User: The target is an osmotin thaumatin-like protein from Ceratobasidiaceae: MHFFIATTISALVLLASGAQAGHTITLRNNCGWGVGLRVDNYSGSPYTGAARVDVPAKSSKSVVVPDGWDGRVCDVTGSGSCANNCYGACSMAEFNMNSGGLNWYDISNILSYTVPQQISSSCGSVTCTSAGCPCNQAYRPGDTSGTCGGTGPVDQAVRACGSNDFTITYCP
The starting nanobody, numbered sequentially, is: QLQLVESGGGLVQAGGSMRLSCAASGTIDNYIMGWHRQAPGKQRELVAKIIGGIIEYDDSVKGRFTISRDNTKNTVYLQMNSLKVEDTAVYYCAAIRFGPLRKTYWGQGTQVTVSS

The two are predicted to dock like this:
């Protein structure tokens, strides 16, 4: 007579908290039109979610990017040169997560200004609502030599924050 | 890490033409690509740069030099026409990524020598 002890296999959910230590980017659309966005990887730890994110007028969505992500969120609402990727004439938000223990971000309109935007964190914000916005708020169209005359590794339009999460507000 | 390799340099007579190539180890789509040169005993100077539809030349080469890029081959070119002895230099390819953290990648350079 063999006694079989039914061992309940408790599924050990190993919370890989370090692997889940991502950055939430809230995409808030305050515009009167729907905003089409692309999330593109540049380097570092890749974002693997939906590359296209459409945010209806007056609504919000979010994406989670990994720690160490070096990438961008660009405006692809129009059919211009960014319609298939972030390599073209469109407004973009750029991020470099966890470089030197900080999360770095900026607004870039070097090739074109296509949408008003603000990037906010607990450390403050940068806002650009025209092609001619202040040089310490964004890379403006034609800023191929840095912002505000800068030539250093960090331009005046670039911000850093130790907090994980960010909001991009369109038509702020 | 982006790596850049220049080719096409050499000896050419004044009034001649030469085409430089810069092959990148990865996508160059969102880089400001450029050519710089350094003559003996002088500082390295910008010759031309390109990103998208934005092209800029140094005044000394306008109308003689043309920068172009082929993003499908990750390659940048410098067509040099009407060469002058003063164009003699080591020519360097550069790729510049602005924000949030600026990075500049340089090639090892290619010698261009213009003889009279």
């Amino acid at each position: 007579m063999h006694f079989f002890i039914a061992t309940t296999i408790s599924a050990l959910v190993l919370l890989a908290s370090g692997a889940q230590a991502g950055h939430t980017i809230t995409l808030r659309n305050n515009c009167g039109w729907g905003v089409g966005l692309r999330v593109d990887n540049y380097s570092g730890s890749p974002y693997t979610g939906a590359a296209r994110v459409d945010v209806p007028a007056k609504s919000s969505k979010s994406v989670v990017v990994p720690d160490g992500w070096d990438g961008r969120v660009c405006d692809v609402t129009g059919s211009g040169s960014c319609a298939n990727n972030c390599y073209g004439a469109c407004s973009m938000a750029e991020f470099n997560m966890n470089s030197g223990g900080l999360n770095w971000y900026d607004i870039s309109n070097i090739l074109s200004y296509t949408v008003p935007q603000q990037i906010s964190s607990s450390c403050g914000s940068v806002t650009c609502t025209s092609a001619g916005c202040p040089c310490n708020q964004a890379y403006r169209p034609g800023d191929t030599s840095g912002t505000c005359g800068g030539t250093g590794p960090v331009d005046q339009a670039v911000r850093a924050c130790g907090s994980n999460d960010f909001t991009i507000t369109y038509c702020p | 890490q982006l790596q850049l390799v220049e080719s096409g340099g050499g000896l050419v007579q004044a009034g001649g033409s030469m085409r430089l190539s810069c092959a990148a180890s990865g996508t160059i789509d969102n880089y400001i690509m450029g050519w710089h040169r350094q003559a003996p005993g002088k500082q390295r100077e910008l010759v031309a740069k390109i990103i998208g539809g934005i092209i800029e030349y140094d005044d000394s080469v306008k109308g003689r030099f043309t920068i172009s890029r082929d993003n499908t081959k990750n390659t940048v070119y410098l067509q040099m026409n009407s060469l002058k002895v003063e164009d003699t230099a080591v020519y360097y390819c550069a790729a510049i990524r602005f924000g949030p953290l600026r990075k500049t990648y340089w090639g090892q350079g290619t010698q261009v020598t213009v003889s009279s």

Model: Every structure and effect on binding here comes from computation, not experiment.

User: What happens with binder mutations Gly99 to Tyr and Pro100 to Phe?

Model: In CDR3, the Gly99 backbone hydrogen-bonds to target Tyr139, while Pro100 nestles against target Glu94, Phe95, Asn96, Trp104 and Tyr105. The pair is predicted to impair binding severely, so the start remains the parent. No reliable pose emerges, perhaps because two aromatic rings cannot fit this snug site.

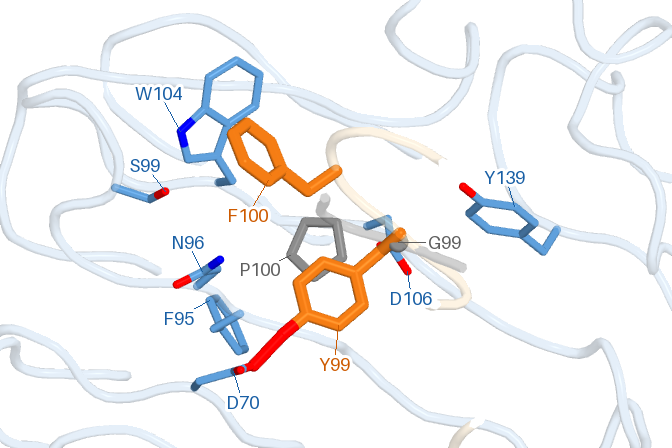
Gly99 to Tyr and Pro100 to Phe near target Phe95, Trp104 and Tyr139, with old side chains gray, new ones orange and target residues blue. Dashes in these pictures mark polar contacts in a single prediction; the text goes by what most predictions agree on, which may be fewer bonds.

User: What about Gly52 to Leu, Pro100 to Leu and Arg102 to Ser?

Model: Gly52 in CDR2 grazes target Leu111, and Pro100 fills the site by target Trp104. Arg102 in CDR3 hydrogen-bonds to target Gly152 and Pro153 and pairs with Asp155. Predicted affinity is far lower, and the parent stays. The mutant cannot be placed confidently; losing proline's rigidity or arginine's polar contacts could contribute.

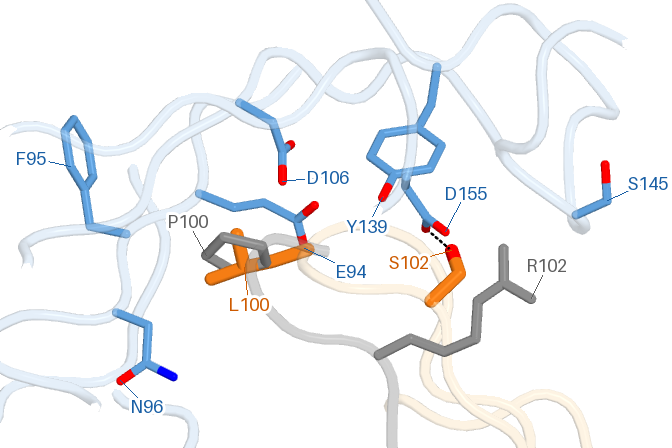
Pro100 to Leu and Arg102 to Ser, with target Phe95, Asn96 and Asp155.

User: And Phe98 to Ser, Pro100 to Tyr and Arg102 to Gln?

Model: Phe98 in CDR3 lies against target Tyr139, Thr144, Ser145 and Gly146; the other two sit as just described. The combination is predicted to be highly damaging and is dropped. Without a dependable pose, crowding at position 100 is only a guess.

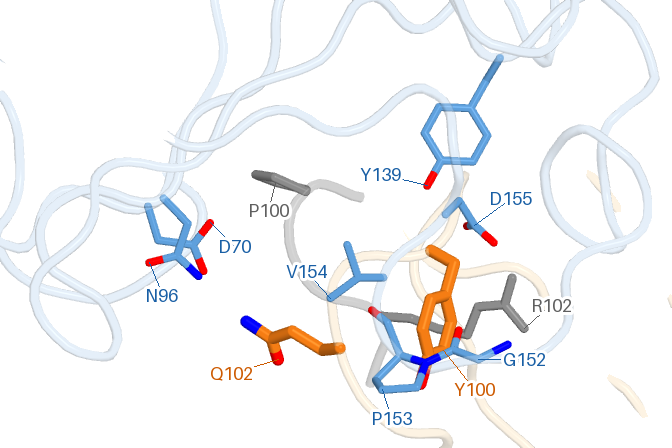
Pro100 to Tyr and Arg102 to Gln, overlaid on the parent's pose near target Asn96, Pro153 and Asp155.

User: How do Asn30 to Asp and Phe98 to Leu fare?

Model: Asn30 in CDR1 touches target Tyr42 and Tyr87 and hydrogen-bonds to Arg72, while Phe98 rests on the target's Thr144 loop. Predicted affinity increases, and this mutant becomes the parent. Asp30 forms a salt bridge with target Arg72, despite the like charge of Asp40 nearby, and Leu98 meets target Tyr42 and Ile110. The Gly99 backbone now bonds to target Glu94, while Arg102 leaves target Asp155 and rests on Tyr139. Charge pairing or a better seated CDR3 may help, but neither mutation is tested alone.

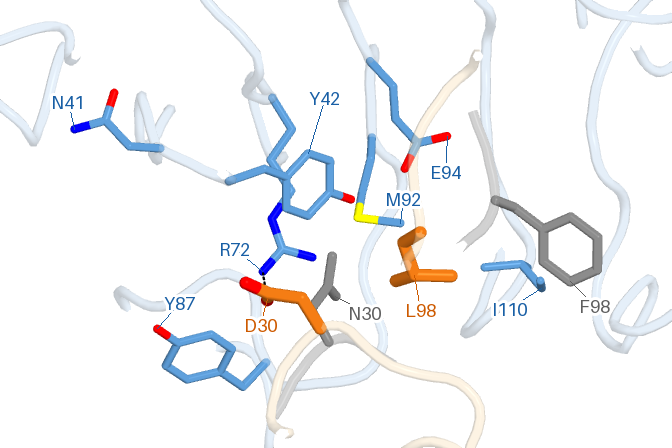
Asn30 to Asp and Phe98 to Leu near target Tyr42, Arg72 and Ile110, with the old binder overlaid on the new pose.

User: What do Lys49 to Glu and Arg102 to Lys do?

Model: Lys49 in CDR2 hydrogen-bonds to target Thr144 and Ser145, and Arg102 contacts target Tyr139. These mutations are predicted to be deleterious and are not kept. Lys102 gains a salt bridge to target Glu94, but Glu49 bonds only to target Thr144, and Leu98 and Leu101 lose some packing. Those losses may outweigh the gain.

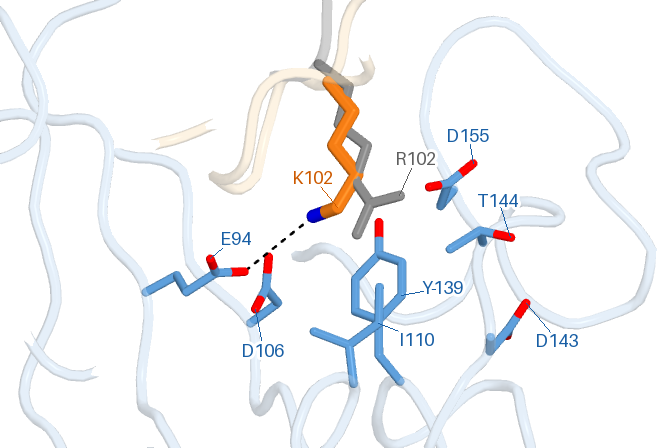
Arg102 to Lys, with target Glu94, Tyr139 and Asp155.

User: And Ile32 to Val with Arg102 to Lys?

Model: Ile32 in CDR1 touches target Thr144, and Arg102 leans on target Tyr139. Predicted affinity decreases, so the parent stands. Both contacts survive, and Lys102 adds a hydrogen bond to that tyrosine, so the contacts do not explain the decline. Lys102 is common to this mutant and the previous one, making it a suspect.

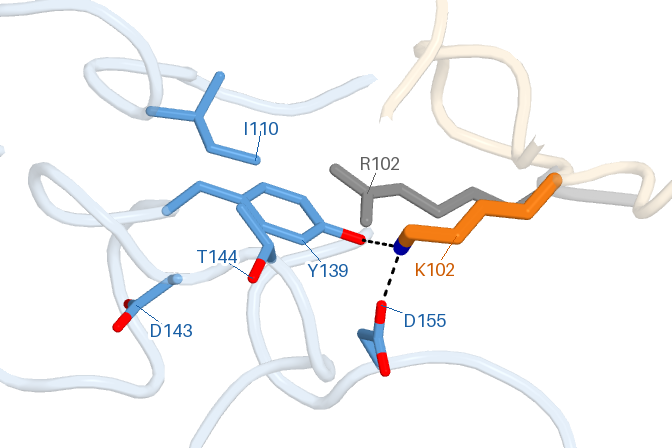
Arg102 to Lys beside target Tyr139, Asp143 and Thr144.

User: What about Gly52 to Asp, Ile54 to Pro and Leu98 to Phe?

Model: In CDR2, Gly52 brushes target Leu111 and Ile54 sits against it; Leu98 contacts target Tyr42 and Ile110. The set is predicted to impair binding greatly and is discarded. Asp52 bonds to target Tyr87 and Phe98 returns to the target's Thr144 loop, but Pro54 makes no lasting contact. Lost hydrophobic packing or a distorted CDR2 may be responsible.

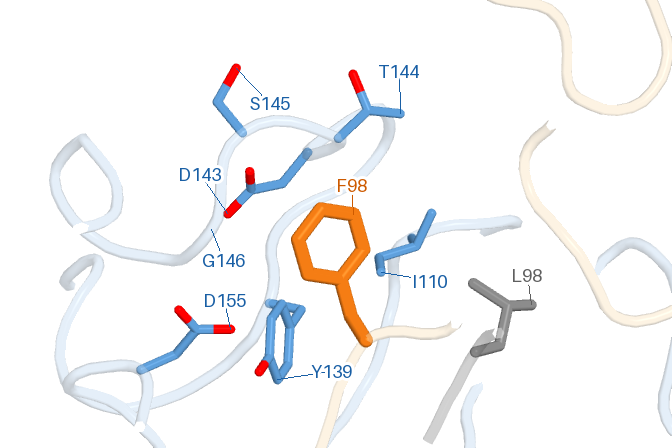
Leu98 to Phe near target Ile110, Tyr139 and Thr144, with the parent overlaid on the mutant's pose.

User: How about Asp30 to Gly, Ile51 to Pro and Leu98 to Phe?

Model: Asp30 pairs with target Arg72, Ile51 in CDR2 touches target Leu111, and Leu98 spans target Tyr42 and Ile110. Predicted affinity is much lower, leaving the parent unchanged. Gly30 only skims the target, while Pro51 and Phe98 meet target Thr144. Losing the salt bridge and CDR2's hold on target Leu111 plausibly matters.

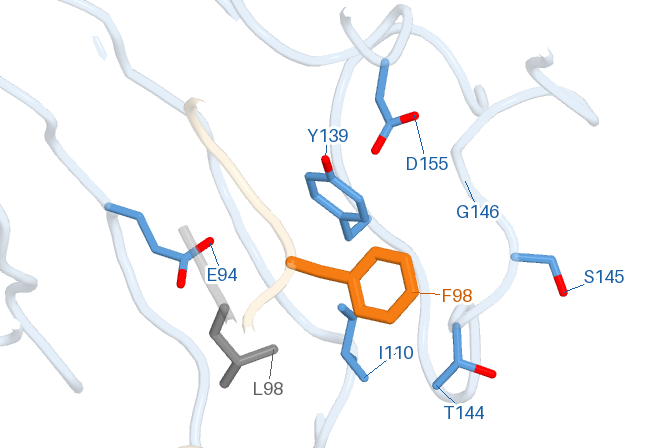
Leu98 to Phe, with target Glu94, Ile110 and Tyr139.

User: What follows from Asp29 to Ile, Lys49 to Thr and Ile51 to Trp?

Model: Asp29 in CDR1 scarcely reaches target Tyr87, Lys49 bonds to target Thr144 and Ser145, and Ile51 contacts target Leu111. This is predicted to be very damaging, and the parent stays. Ile29 and Trp51 pack against the same partners, but Thr49 has no stable contact, suggesting threonine is too short to replace lysine here.

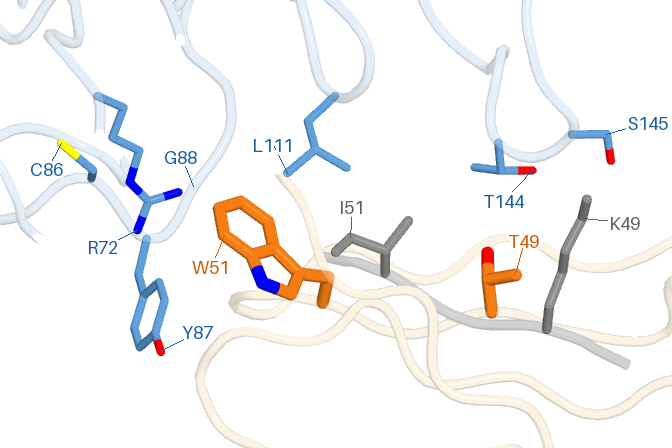
Lys49 to Thr and Ile51 to Trp near target Leu111, Thr144 and Ser145.

User: And Gly99 to Tyr with Pro100 to Trp?

Model: The Gly99 backbone bonds to target Glu94, and Pro100 sits on the target strands bearing Phe95 and Trp104. Predicted affinity decreases sharply, so neither is kept. No trustworthy pose results, again suggesting too little room for large rings.

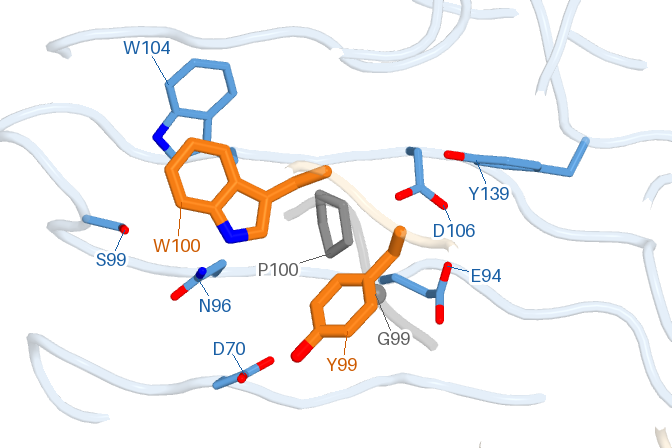
Gly99 to Tyr and Pro100 to Trp, with target Glu94, Asn96 and Trp104.

User: What about Leu101 to Arg and Arg102 to Tyr?

Model: Leu101 in CDR3 lies against target Asn96 and Trp104, and Arg102 against target Tyr139. The pair is predicted to be strongly deleterious and is dropped. The pose is uncertain, though a charged side chain may suit the tryptophan's surface less well than leucine.

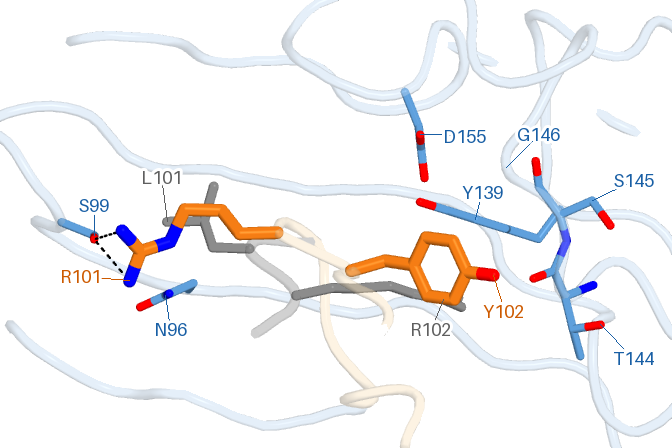
Leu101 to Arg and Arg102 to Tyr near target Asn96, Tyr139 and Asp155.

User: How do Asp29 to Val, Pro100 to Asn and Arg102 to Gln fare?

Model: Asp29 grazes target Tyr87, Pro100 occupies the site by target Phe95, and Arg102 touches target Tyr139. Predicted affinity is far lower; the parent remains. Val29 rests on target Tyr87, but Asn100 disengages, Gln102 only brushes target Gly152 and Pro153, and Leu101 leaves target Asn96 and Trp104. Asparagine is fairly small, so proline's shape probably matters as well as its size.

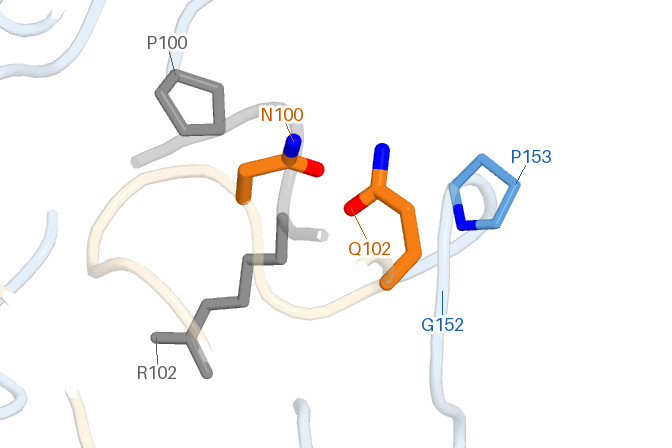
Pro100 to Asn and Arg102 to Gln near target Gly152 and Pro153, with the parent overlaid on the mutant's pose.

User: And Ile51 to Leu, Arg97 to Lys and Leu101 to Ile?

Model: Ile51 touches target Leu111, and Leu101 target Asn96 and Trp104. Arg97 in CDR3 contacts target Tyr42, hydrogen-bonds to Ser43 and pairs with Asp70. The set is predicted to improve binding, giving a new parent. Lys97 keeps only the salt bridge, and Ile101 retains both partners. Leu51 additionally reaches target Ile110 and Thr144, and Lys49 regains a bond to that threonine's backbone. Fuller CDR2 packing may explain the gain, though no mutation is isolated.

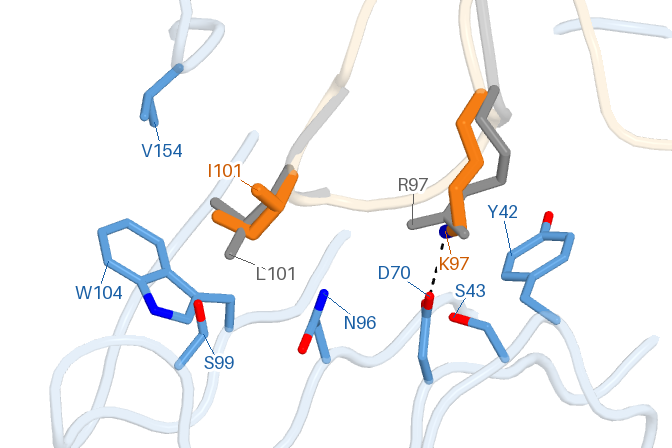
Arg97 to Lys and Leu101 to Ile, with target Asp70, Asn96 and Trp104.

User: What do Lys97 to Ile, Leu98 to Phe and Gly99 to Arg do?

Model: The old residues engage target Asp70, Tyr42 and Glu94, respectively. These mutations are predicted to be severely damaging and are not adopted. The binder shifts: Arg99 forms salt bridges with target Asp70 and Glu94, Phe98 lies on the target's Thr144 loop, and Ile97 finds no steady partner. The new charge pairs may come at the cost of overall fit.

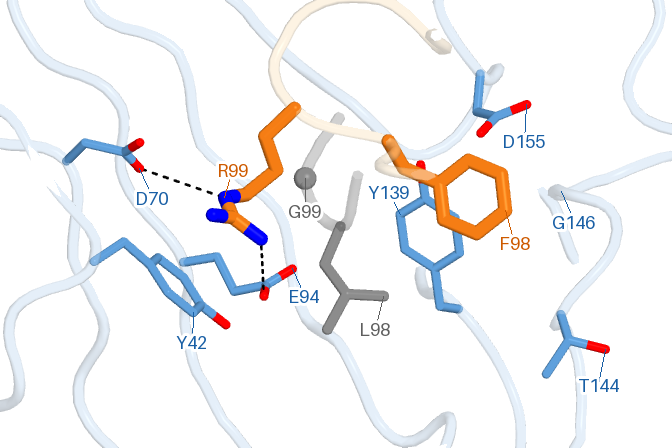
Leu98 to Phe and Gly99 to Arg near target Asp70, Glu94 and Tyr139, with the parent overlaid on the mutant's pose.

User: What about Asp30 to Pro, Leu51 to Arg and Leu98 to Trp?

Model: Asp30 pairs with target Arg72, Leu51 covers target Ile110, Leu111 and Thr144, and Leu98 touches target Tyr42. Predicted affinity decreases steeply, and the parent stays. With no credible pose, a lost salt bridge, a charge on a hydrophobic patch and excess bulk are all possible causes.

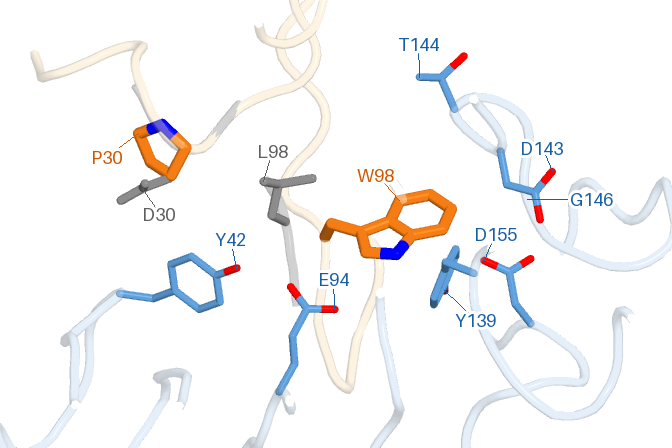
Asp30 to Pro and Leu98 to Trp, overlaid on the parent's pose near target Tyr42, Tyr139 and Thr144.

User: Which design is best overall, and what does this target want?

Model: The best carries Asn30 to Asp, Ile51 to Leu, Arg97 to Lys, Phe98 to Leu and Leu101 to Ile. Its predicted affinity is far higher than the start's, and its interface is confidently modelled.

Its sequence is: QLQLVESGGGLVQAGGSMRLSCAASGTIDDYIMGWHRQAPGKQRELVAKILGGIIEYDDSVKGRFTISRDNTKNTVYLQMNSLKVEDTAVYYCAAIKLGPIRKTYWGQGTQVTVSS

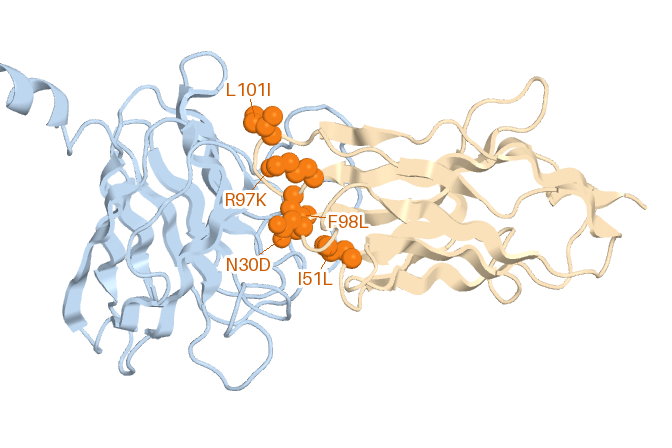
The whole final complex, with the target pale blue, the binder pale orange and side chains that differ from the start as orange spheres.

The predictions favor a compact CDR3 tip: Gly99 bonding through its backbone to target Glu94, Pro100 seated by target Phe95 and Trp104, and an aliphatic residue at 101 beside it. They also favor complementary charges, with binder Asp30 facing target Arg72 and a positive residue at 97 facing target Asp70. Medium hydrophobic side chains suit binder positions 51 and 54 against target Leu111, and 98 against target Tyr42, while Lys49 supplies hydrogen bonds to target Thr144 and Ser145.

They disfavor enlarging Gly99, replacing Pro100, Lys49 or Arg102, placing an aromatic ring at 98, and putting proline at 51 or 54. Because the mutations always come in groups, each of these preferences is an inference.